Editing a nanobody against a bacterial cytoplasmic protein

The target is a bacterial cytoplasmic protein, or possibly one domain of it: MFVNWALAQVTASEDPLIIEPTHYKVRFENDRVRVLEGFDAPGEKIAMHGHPDTLMVVLSPFKRKLTLGNGRIIETESKPGDVRWMPKQSHAGENIGDTETRALFIEFKQPAR

The starting binder is a nanobody of 122 residues: EVQLLESGGGEVQPGGSLRLSCAASGFTLSNVYVSWYRQAPGKQREWVSTIINDSEIVYAESVKGRFTISRDNAKNTLYLQMSSLRAEDTAVYYCAKLDYYGQSRSDNYVSWGQGTLVTVKP

Co-folded model of the target and the binder:
């Protein structure tokens, strides 16, 4: 199945799946959503990448340091079952906890023209 | 069986040029995402460039204007033409195929080559 970039909410050069292909995998995709599973081990870093408007569902306990596009740093702690709205943004990330990050990213697409 | 074999690495002076090749077998390049990544000593692997489907080409900012990705569908071979090389371009360069699926299938979405070393002398 081909990805139709006309439906995607981020450009290919920002797509975490392309930038960090060993830390994201596709769990589901249709013309309305793409679901990525994101994961990294303690101490691992994820290069700057973009997300469209996204609903994040947390699958493991983890702590992360996020570096936003403007350089601002945010630290977060998450528990399995947490659900968060992530407006369109760019960030880099680091797992600063002692457990693996696992989360689902439900990315919303614009309707096909 | 998918196989990717990189070649063309070597030593070069700053400002020099090299052309890397990636011979692919077991799949057709023209219908998949094919990419170059690199890994410098002591650093995480980083994305360099991707050809998406038949026509869209994207580059990491660090190489834009200096590197050119291309492919030869008759030879099923991907290329990376590198110019204006700098010491920070020293790395093992990997060719990769991203198997993109719209439905959950396999956990392995990336097929990697074994890499080819590029050394840009200080």
């Amino acid at each position: 199945m081909f990805v139709n970039w006309a439906l995607a909410q981020v450009t290919a050069s920002e797509d975490p799946l392309i930038i960090e292909p060993t830390h994201y995998k596709v769990r589901f995709e249709n013309d309305r959503v793409r679901v990525l599973e994101g994961f990294d081990a303690p101490g691992e870093k994820i290069a700057m990448h973009g997300h469209p408007d996204t609903l994040m569902v947390v699958l493991s306990p983890f702590k992360r340091k996020l570096t936003l596009g403007n350089g601002r740093i945010i630290e977060t702690e998450s528990k399995p079952g947490d659900v968060r709205w992530m407006p369109k943004q760019s960030h880099a990330g680091e797992n600063i906890g002692d457990t693996e990050t696992r989360a689902l990213f439900i990315e919303f697409k614009q309707p096909a023209r | 069986e998918v196989q990717l074999l990189e070649s063309g690495g070597g030593e070069v002076q700053p400002g020099g040029s090299l052309r890397l090749s990636c011979a692919a077998s077991g799949f057709t390049l023209s219908n998949v995402y094919v990419s170059w990544y690199r890994q410098a000593p002591g650093k995480q692997r980083e994305w360099v460039s991707t050809i998406i489907n038949d026509s869209e080409i994207v580059y990491a900012e660090s190489v834009k204007g200096r590197f050119t990705i291309s492919r030869d569908n008759a030879k099923n071979t991907l290329y990376l033409q590198m110019s204006s090389l700098r010491a920070e371009d020293t790395a093992v360069y990997y060719c990769a195929k991203l198997d993109y699926y719209g439905q959950s299938r396999s956990d392995n979405y990336v097929s990697w080559g074994q890499g080819t070393l590029v050394t840009v002398k200080p």

The site includes the target's helical Leu17, Ile18 and Ile19, loop residues Ala12, Ser13 and Pro21, and strand residues Val26, Glu29 and Arg34. The binder meets it with both framework and CDR loops. Numbering runs sequentially along each chain, following no antibody scheme.

Every structure and binding outcome here is computed, with nothing measured. Each mutant is made from, and compared with, the best design so far, called the baseline.

Weaker or stronger: the binder with aspartate 107 to tyrosine, in CDR3? Prediction: stronger, and this becomes the baseline. A salt bridge to target Lys25 gives way to a glancing contact with target Val26. The pose shifts, and binder Asn108 packs against that valine and hydrogen-bonds to its backbone. This may outweigh the losses, which include binder Tyr100's bond to target Arg34.

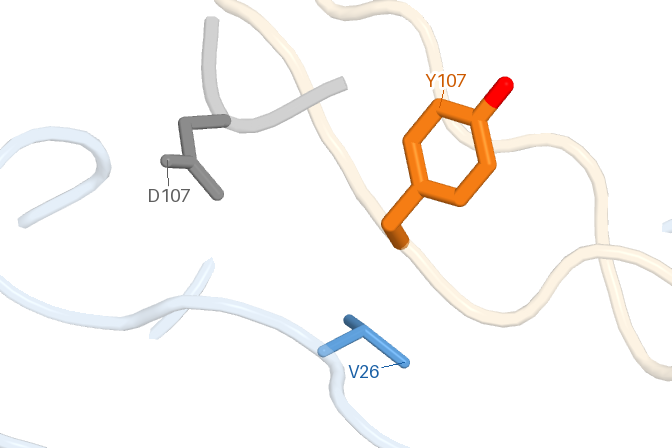
Aspartate 107 to tyrosine near target Val26, with the old side chain in gray overlaid on the new pose, the new one in orange and the target in blue. Dashes in these pictures mark polar contacts in a single prediction; the text counts only contacts that most of the models share.

If threonine 50 to tyrosine in CDR2 and glutamine 103 to asparagine in CDR3 were made, would binding suffer? Prediction: yes, severely. In the baseline, the threonine grazes target Ile18 and the glutamine rests against target Asn30. The mutant cannot be placed reliably. Crowding by the tyrosine is plausible, but neither edit is tested alone.

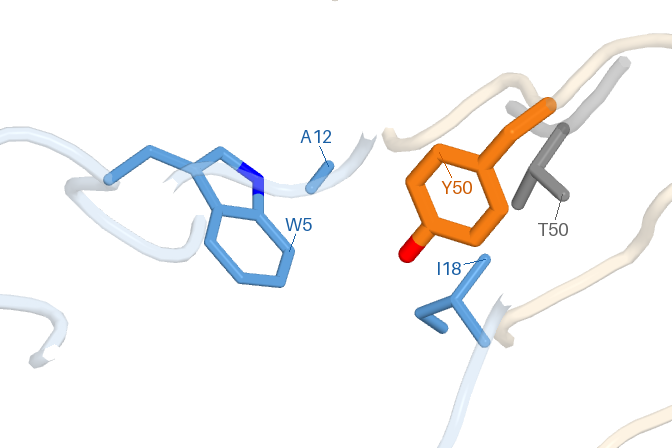
Threonine 50 to tyrosine, with target Trp5, Ala12 and Ile18.

Would valine 58 to serine, in CDR2, count as affinity maturation? Prediction: no, it erodes affinity. Valine lies against target Ala12 and Ser13, while serine keeps only Ser13. The smaller, polar side chain probably covers this loop less well.

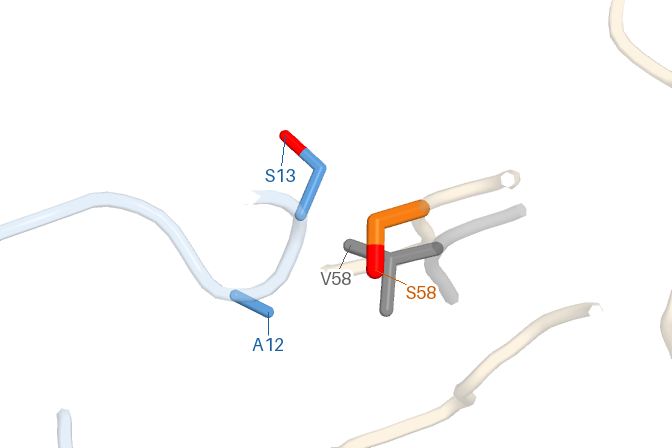
Valine 58 to serine, with target Ala12 and Ser13.

Does leucine 98 to tyrosine, in CDR3, undermine what the baseline does well? Prediction: yes, badly. Leucine sits against target Leu17, and with tyrosine no dependable pose emerges. The ring may be too bulky for this hydrophobic contact.

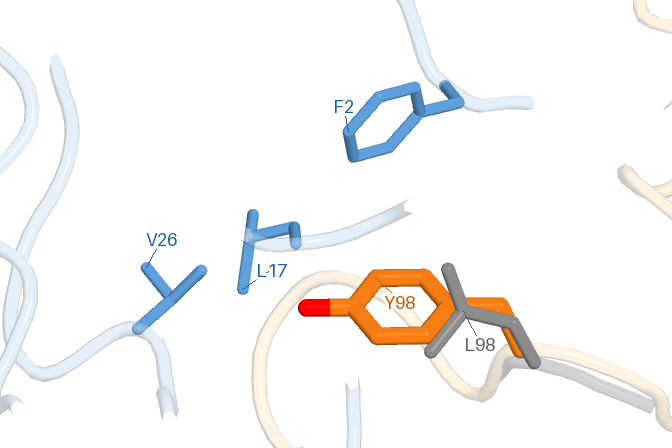
Leucine 98 to tyrosine, with target Phe2, Leu17 and Val26.

How do asparagine 53 to aspartate in CDR2 and tyrosine 109 to serine in CDR3 alter recognition? Prediction: it improves, and both edits join the baseline. Neither position holds a steady contact just before or after the change. Elsewhere, binder Arg45 gains a hydrogen bond to target Thr22, and binder Tyr100 regains its bond to target Arg34, so the benefit looks indirect.

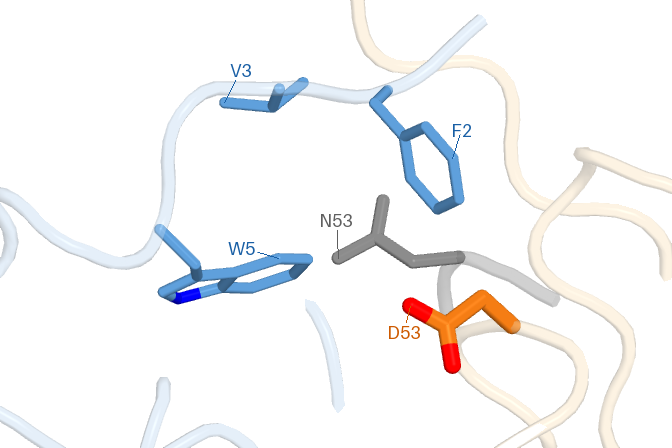
Asparagine 53 to aspartate, with target Phe2, Val3 and Trp5.

Do glutamine 103 to glycine and serine 106 to isoleucine, both in CDR3, render the binder less effective? Prediction: no, about equally effective. Glycine gives up target Asn30, and binder Arg45 loses its bond. Isoleucine trades serine's hydrogen bond to the target's Glu29 backbone for wider packing from Val26 through Glu29, which may compensate.

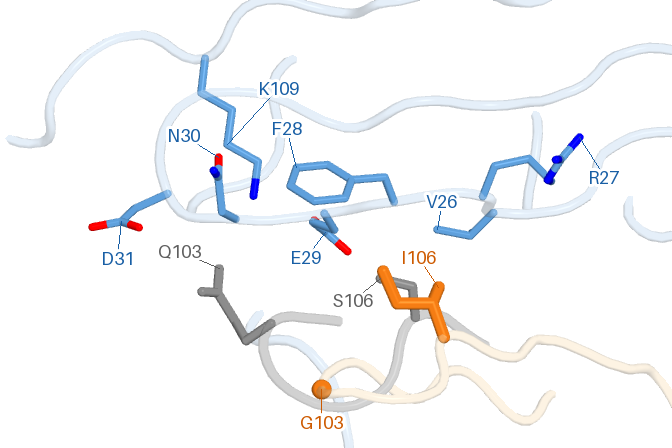
Serine 106 to isoleucine and glutamine 103 to glycine, with target Val26 through Asp31 and Lys109.

Weaker or stronger: the binder with glutamine 103 to histidine and serine 106 to asparagine? Prediction: weaker. The old pair touches target Phe28, Glu29 and Asn30, while the new pair holds nothing steadily. Binder Asn108 also loses a bond to the target's Tyr24 backbone, and no new packing appears to offset these losses.

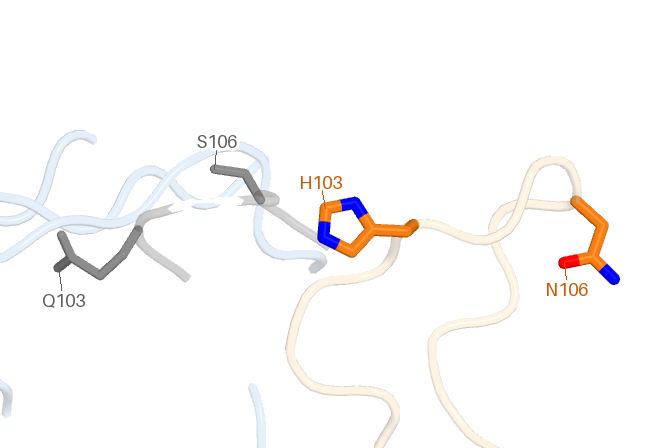
Glutamine 103 to histidine and serine 106 to asparagine, with the old binder overlaid on the new pose.

If isoleucine 52 to glutamate in CDR2 and tyrosine 107 to histidine were made, would binding suffer? Prediction: yes, greatly. Glutamate loses isoleucine's packing against target Trp5 and Ala12, nonpolar partners unlikely to welcome a charge. Histidine brushes target Lys25 instead of Val26, and binder Asn108 loses two bonds to the target's backbone. Either edit could be responsible.

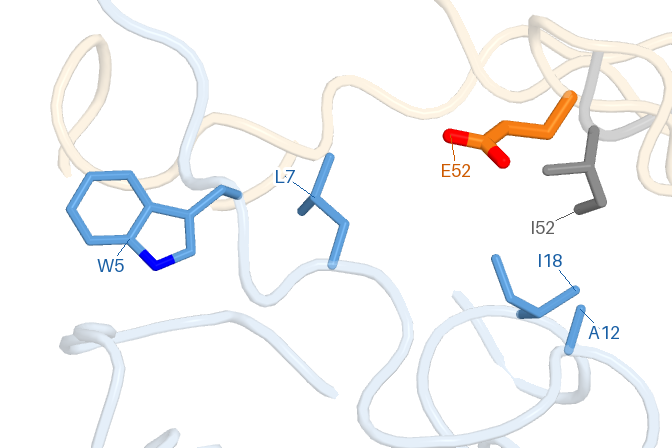
Isoleucine 52 to glutamate, with target Trp5, Leu7, Ala12 and Ile18.

Would asparagine 31 to isoleucine, in CDR1, mature affinity? Prediction: no, it erodes affinity sharply. Asparagine only grazes target Phe2, and isoleucine has no steady partner. Binder Arg45 loses its bond to target Thr22, and binder Tyr100 its packing against target Glu29. The local contacts do not explain so large a drop.

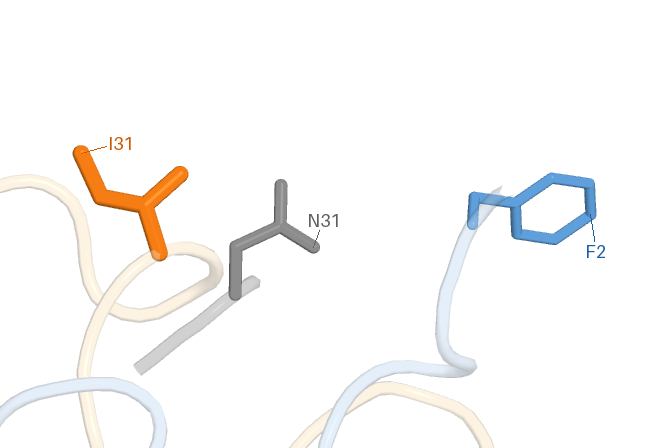
Asparagine 31 to isoleucine, with target Phe2.

Do glycine 102 to glutamate and tyrosine 107 to valine, both in CDR3, undermine the baseline? Prediction: no, they build on it, and both are carried forward. Position 102 loses faint contacts with target Val3 and Glu29, while valine settles against target Leu17, a natural aliphatic pairing. The pose shifts: binder Tyr101 reaches target Val26, and binder Gln103 and Ser104 replace Tyr33 and Ile52 as the partners of target Trp5.

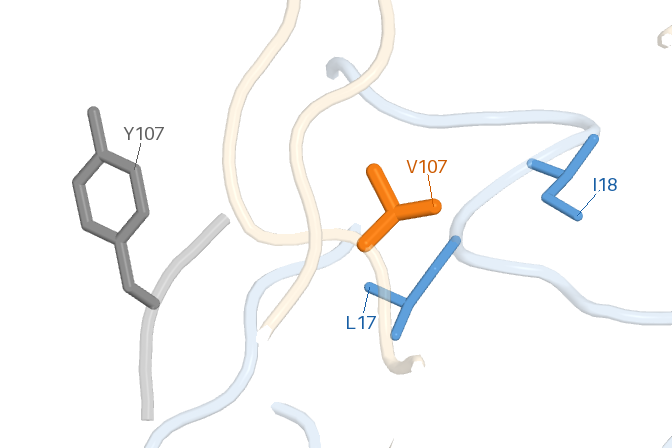
Tyrosine 107 to valine, overlaid in the new pose, with target Leu17 and Ile18.

How do serine 106 to tyrosine and valine 107 to tyrosine alter recognition? Prediction: it worsens greatly. In this baseline, serine hydrogen-bonds to target Glu29 and Arg34, whereas its replacement only skims target Val26 and Arg27. Position 107 leaves target Leu17 for Lys25 and Arg27. Even with a new hydrogen bond to that arginine, the shifted pose seems a poor exchange.

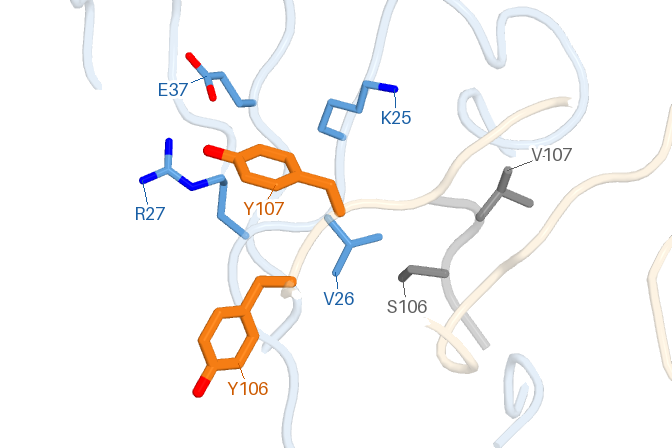
Serine 106 and valine 107 each to tyrosine, with target Lys25, Val26, Arg27 and Glu37.

Do isoleucine 57 to lysine in CDR2 and serine 106 to tyrosine render the binder less effective? Prediction: yes, far less. Position 57 has no steady contact either way. Tyrosine leans on target Arg27 in a shifted pose, giving up serine's two hydrogen bonds. That is a likely cost, though the lysine may contribute.

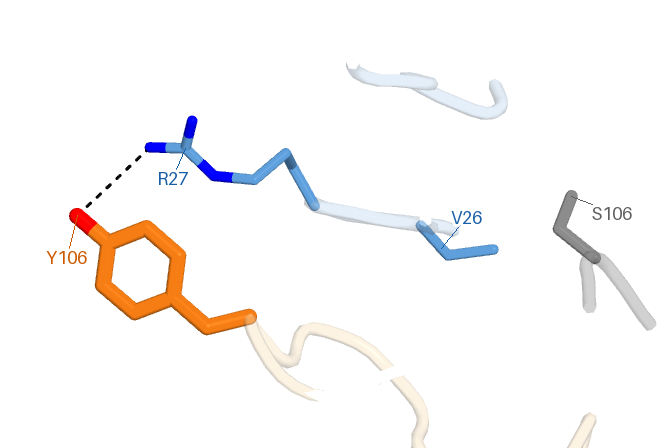
Serine 106 to tyrosine, with target Val26 and Arg27.

Weaker or stronger: the binder with glutamine 103 to glycine and valine 107 to tyrosine? Prediction: much weaker. Glycine loses glutamine's contact with target Trp5, and position 107 moves from target Leu17 to Arg27. As the pose changes, binder Ser104 also lets go of target Trp5 and Glu29.

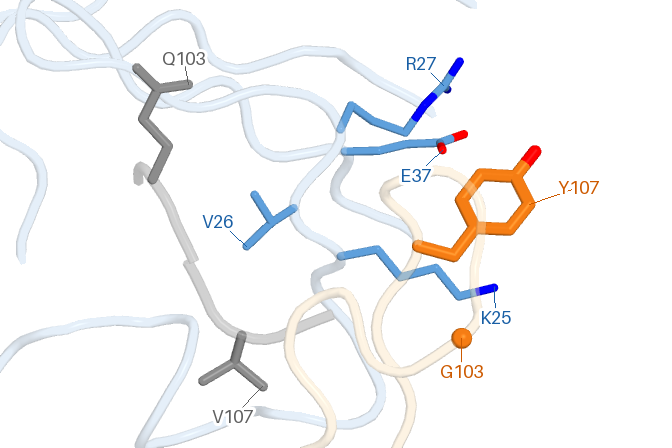
Valine 107 to tyrosine and glutamine 103 to glycine, with target Lys25, Val26, Arg27 and Glu37.

If glutamate 102 to proline and valine 107 to tyrosine were made, would binding suffer? Prediction: yes, it would. Proline brushes target Glu29 where glutamate has no steady partner, and tyrosine again meets target Arg27 instead of Leu17. Binder Tyr100 picks up target Leu17, Val26 and Glu29 in the altered pose, perhaps cushioning the loss.

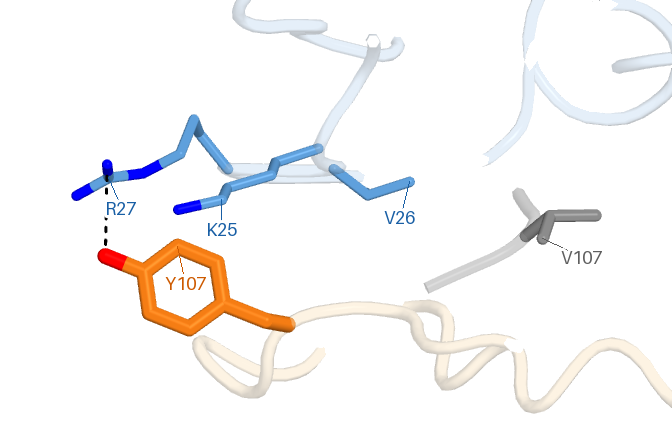
Valine 107 to tyrosine, with target Lys25, Val26 and Arg27.

Would valine 107 to tyrosine alone mature affinity? Prediction: no, it erodes affinity heavily. The ring lies against target Phe39 and Arg102 instead of Leu17, and the pose moves, parting binder Tyr101 from target Val26 and binder Gln103 from target Trp5. This mutant isolates the valine's importance in this baseline. Although tyrosine outdoes the original aspartate, a compact nonpolar group seems better suited to the target's helix.

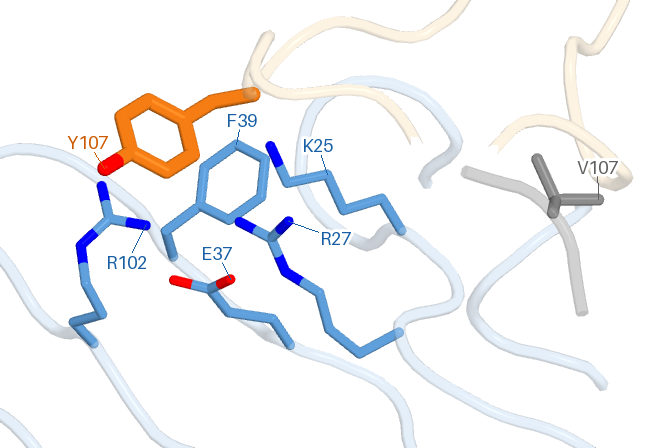
Valine 107 to tyrosine, with target Lys25, Arg27, Glu37, Phe39 and Arg102.

Do serine 55 to glycine in CDR2 and valine 107 to tyrosine undermine the baseline? Prediction: yes, severely. Position 55 makes no steady contact in either form. Tyrosine swaps target Leu17 for Lys25 and Arg27 as the pose shifts, and the glycine offers no apparent rescue.

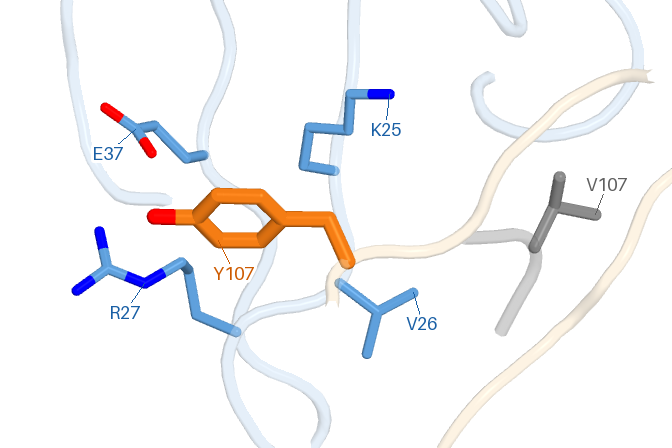
Valine 107 to tyrosine, with target Lys25, Val26, Arg27 and Glu37.

How does serine 104 to aspartate, in CDR3, alter recognition? Prediction: it worsens greatly. Serine nestles against target Trp5 and Glu29 and hydrogen-bonds to the latter, while aspartate holds neither. Repulsion between the two carboxylates is a plausible cause. The pose shifts, and binder Ser106 loses its own bond to that glutamate.

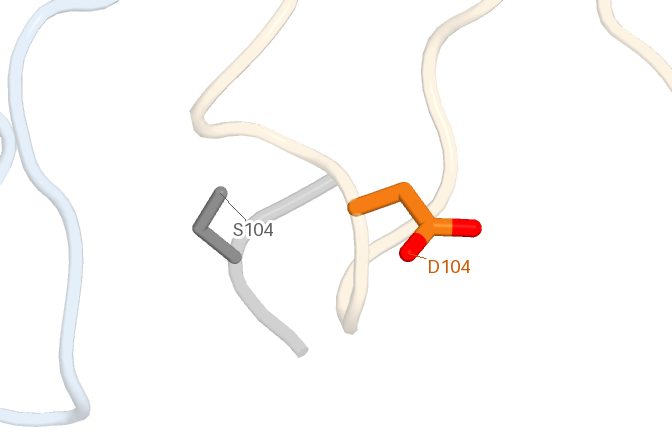
Serine 104 to aspartate, with the old binder overlaid on the new pose.

The best design overall carries asparagine 53 to aspartate, glycine 102 to glutamate, aspartate 107 to valine and tyrosine 109 to serine. It is predicted to bind far better than the start, with moderate confidence in its modelled interface.

Its sequence is: EVQLLESGGGEVQPGGSLRLSCAASGFTLSNVYVSWYRQAPGKQREWVSTIIDDSEIVYAESVKGRFTISRDNAKNTLYLQMSSLRAEDTAVYYCAKLDYYEQSRSVNSVSWGQGTLVTVKP

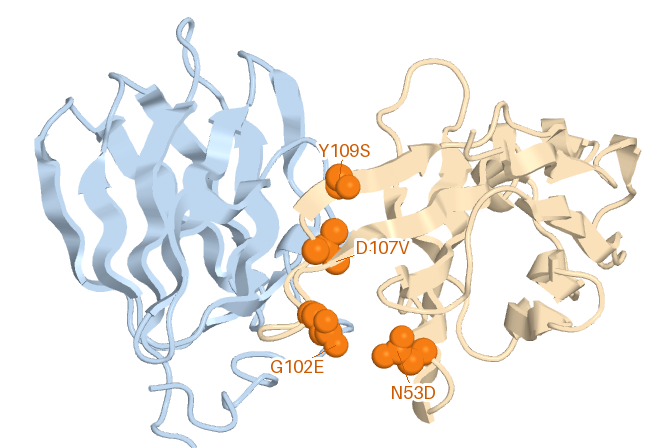
The whole final complex, with the target pale blue, the binder pale orange and side chains that differ from the start as orange spheres.

So what does this target want? The predictions favor aliphatic binder side chains on its helix and nearby loop: Val107 on target Leu17, Leu98 on target Ile18, and Ile52 and Val58 on target Ala12. Untested binder residues also carry the modelled interface: Trp47 on the helix, Tyr37, Val110 and Trp112 around target Pro21, Gln44 at target Lys45, and Tyr101 on target Val26.

Facing target Glu29 and Arg34, the predictions favor small hydroxyl side chains, binder Ser104 and Ser106, with binder Gln103 against target Trp5. In the binder they disfavor tyrosine at 98 or in place of Val107, serine at 58, aspartate at 104 and isoleucine at 31. On the weaker evidence of paired edits, they also argue against glutamate at 52 and tyrosine at 50 or 106.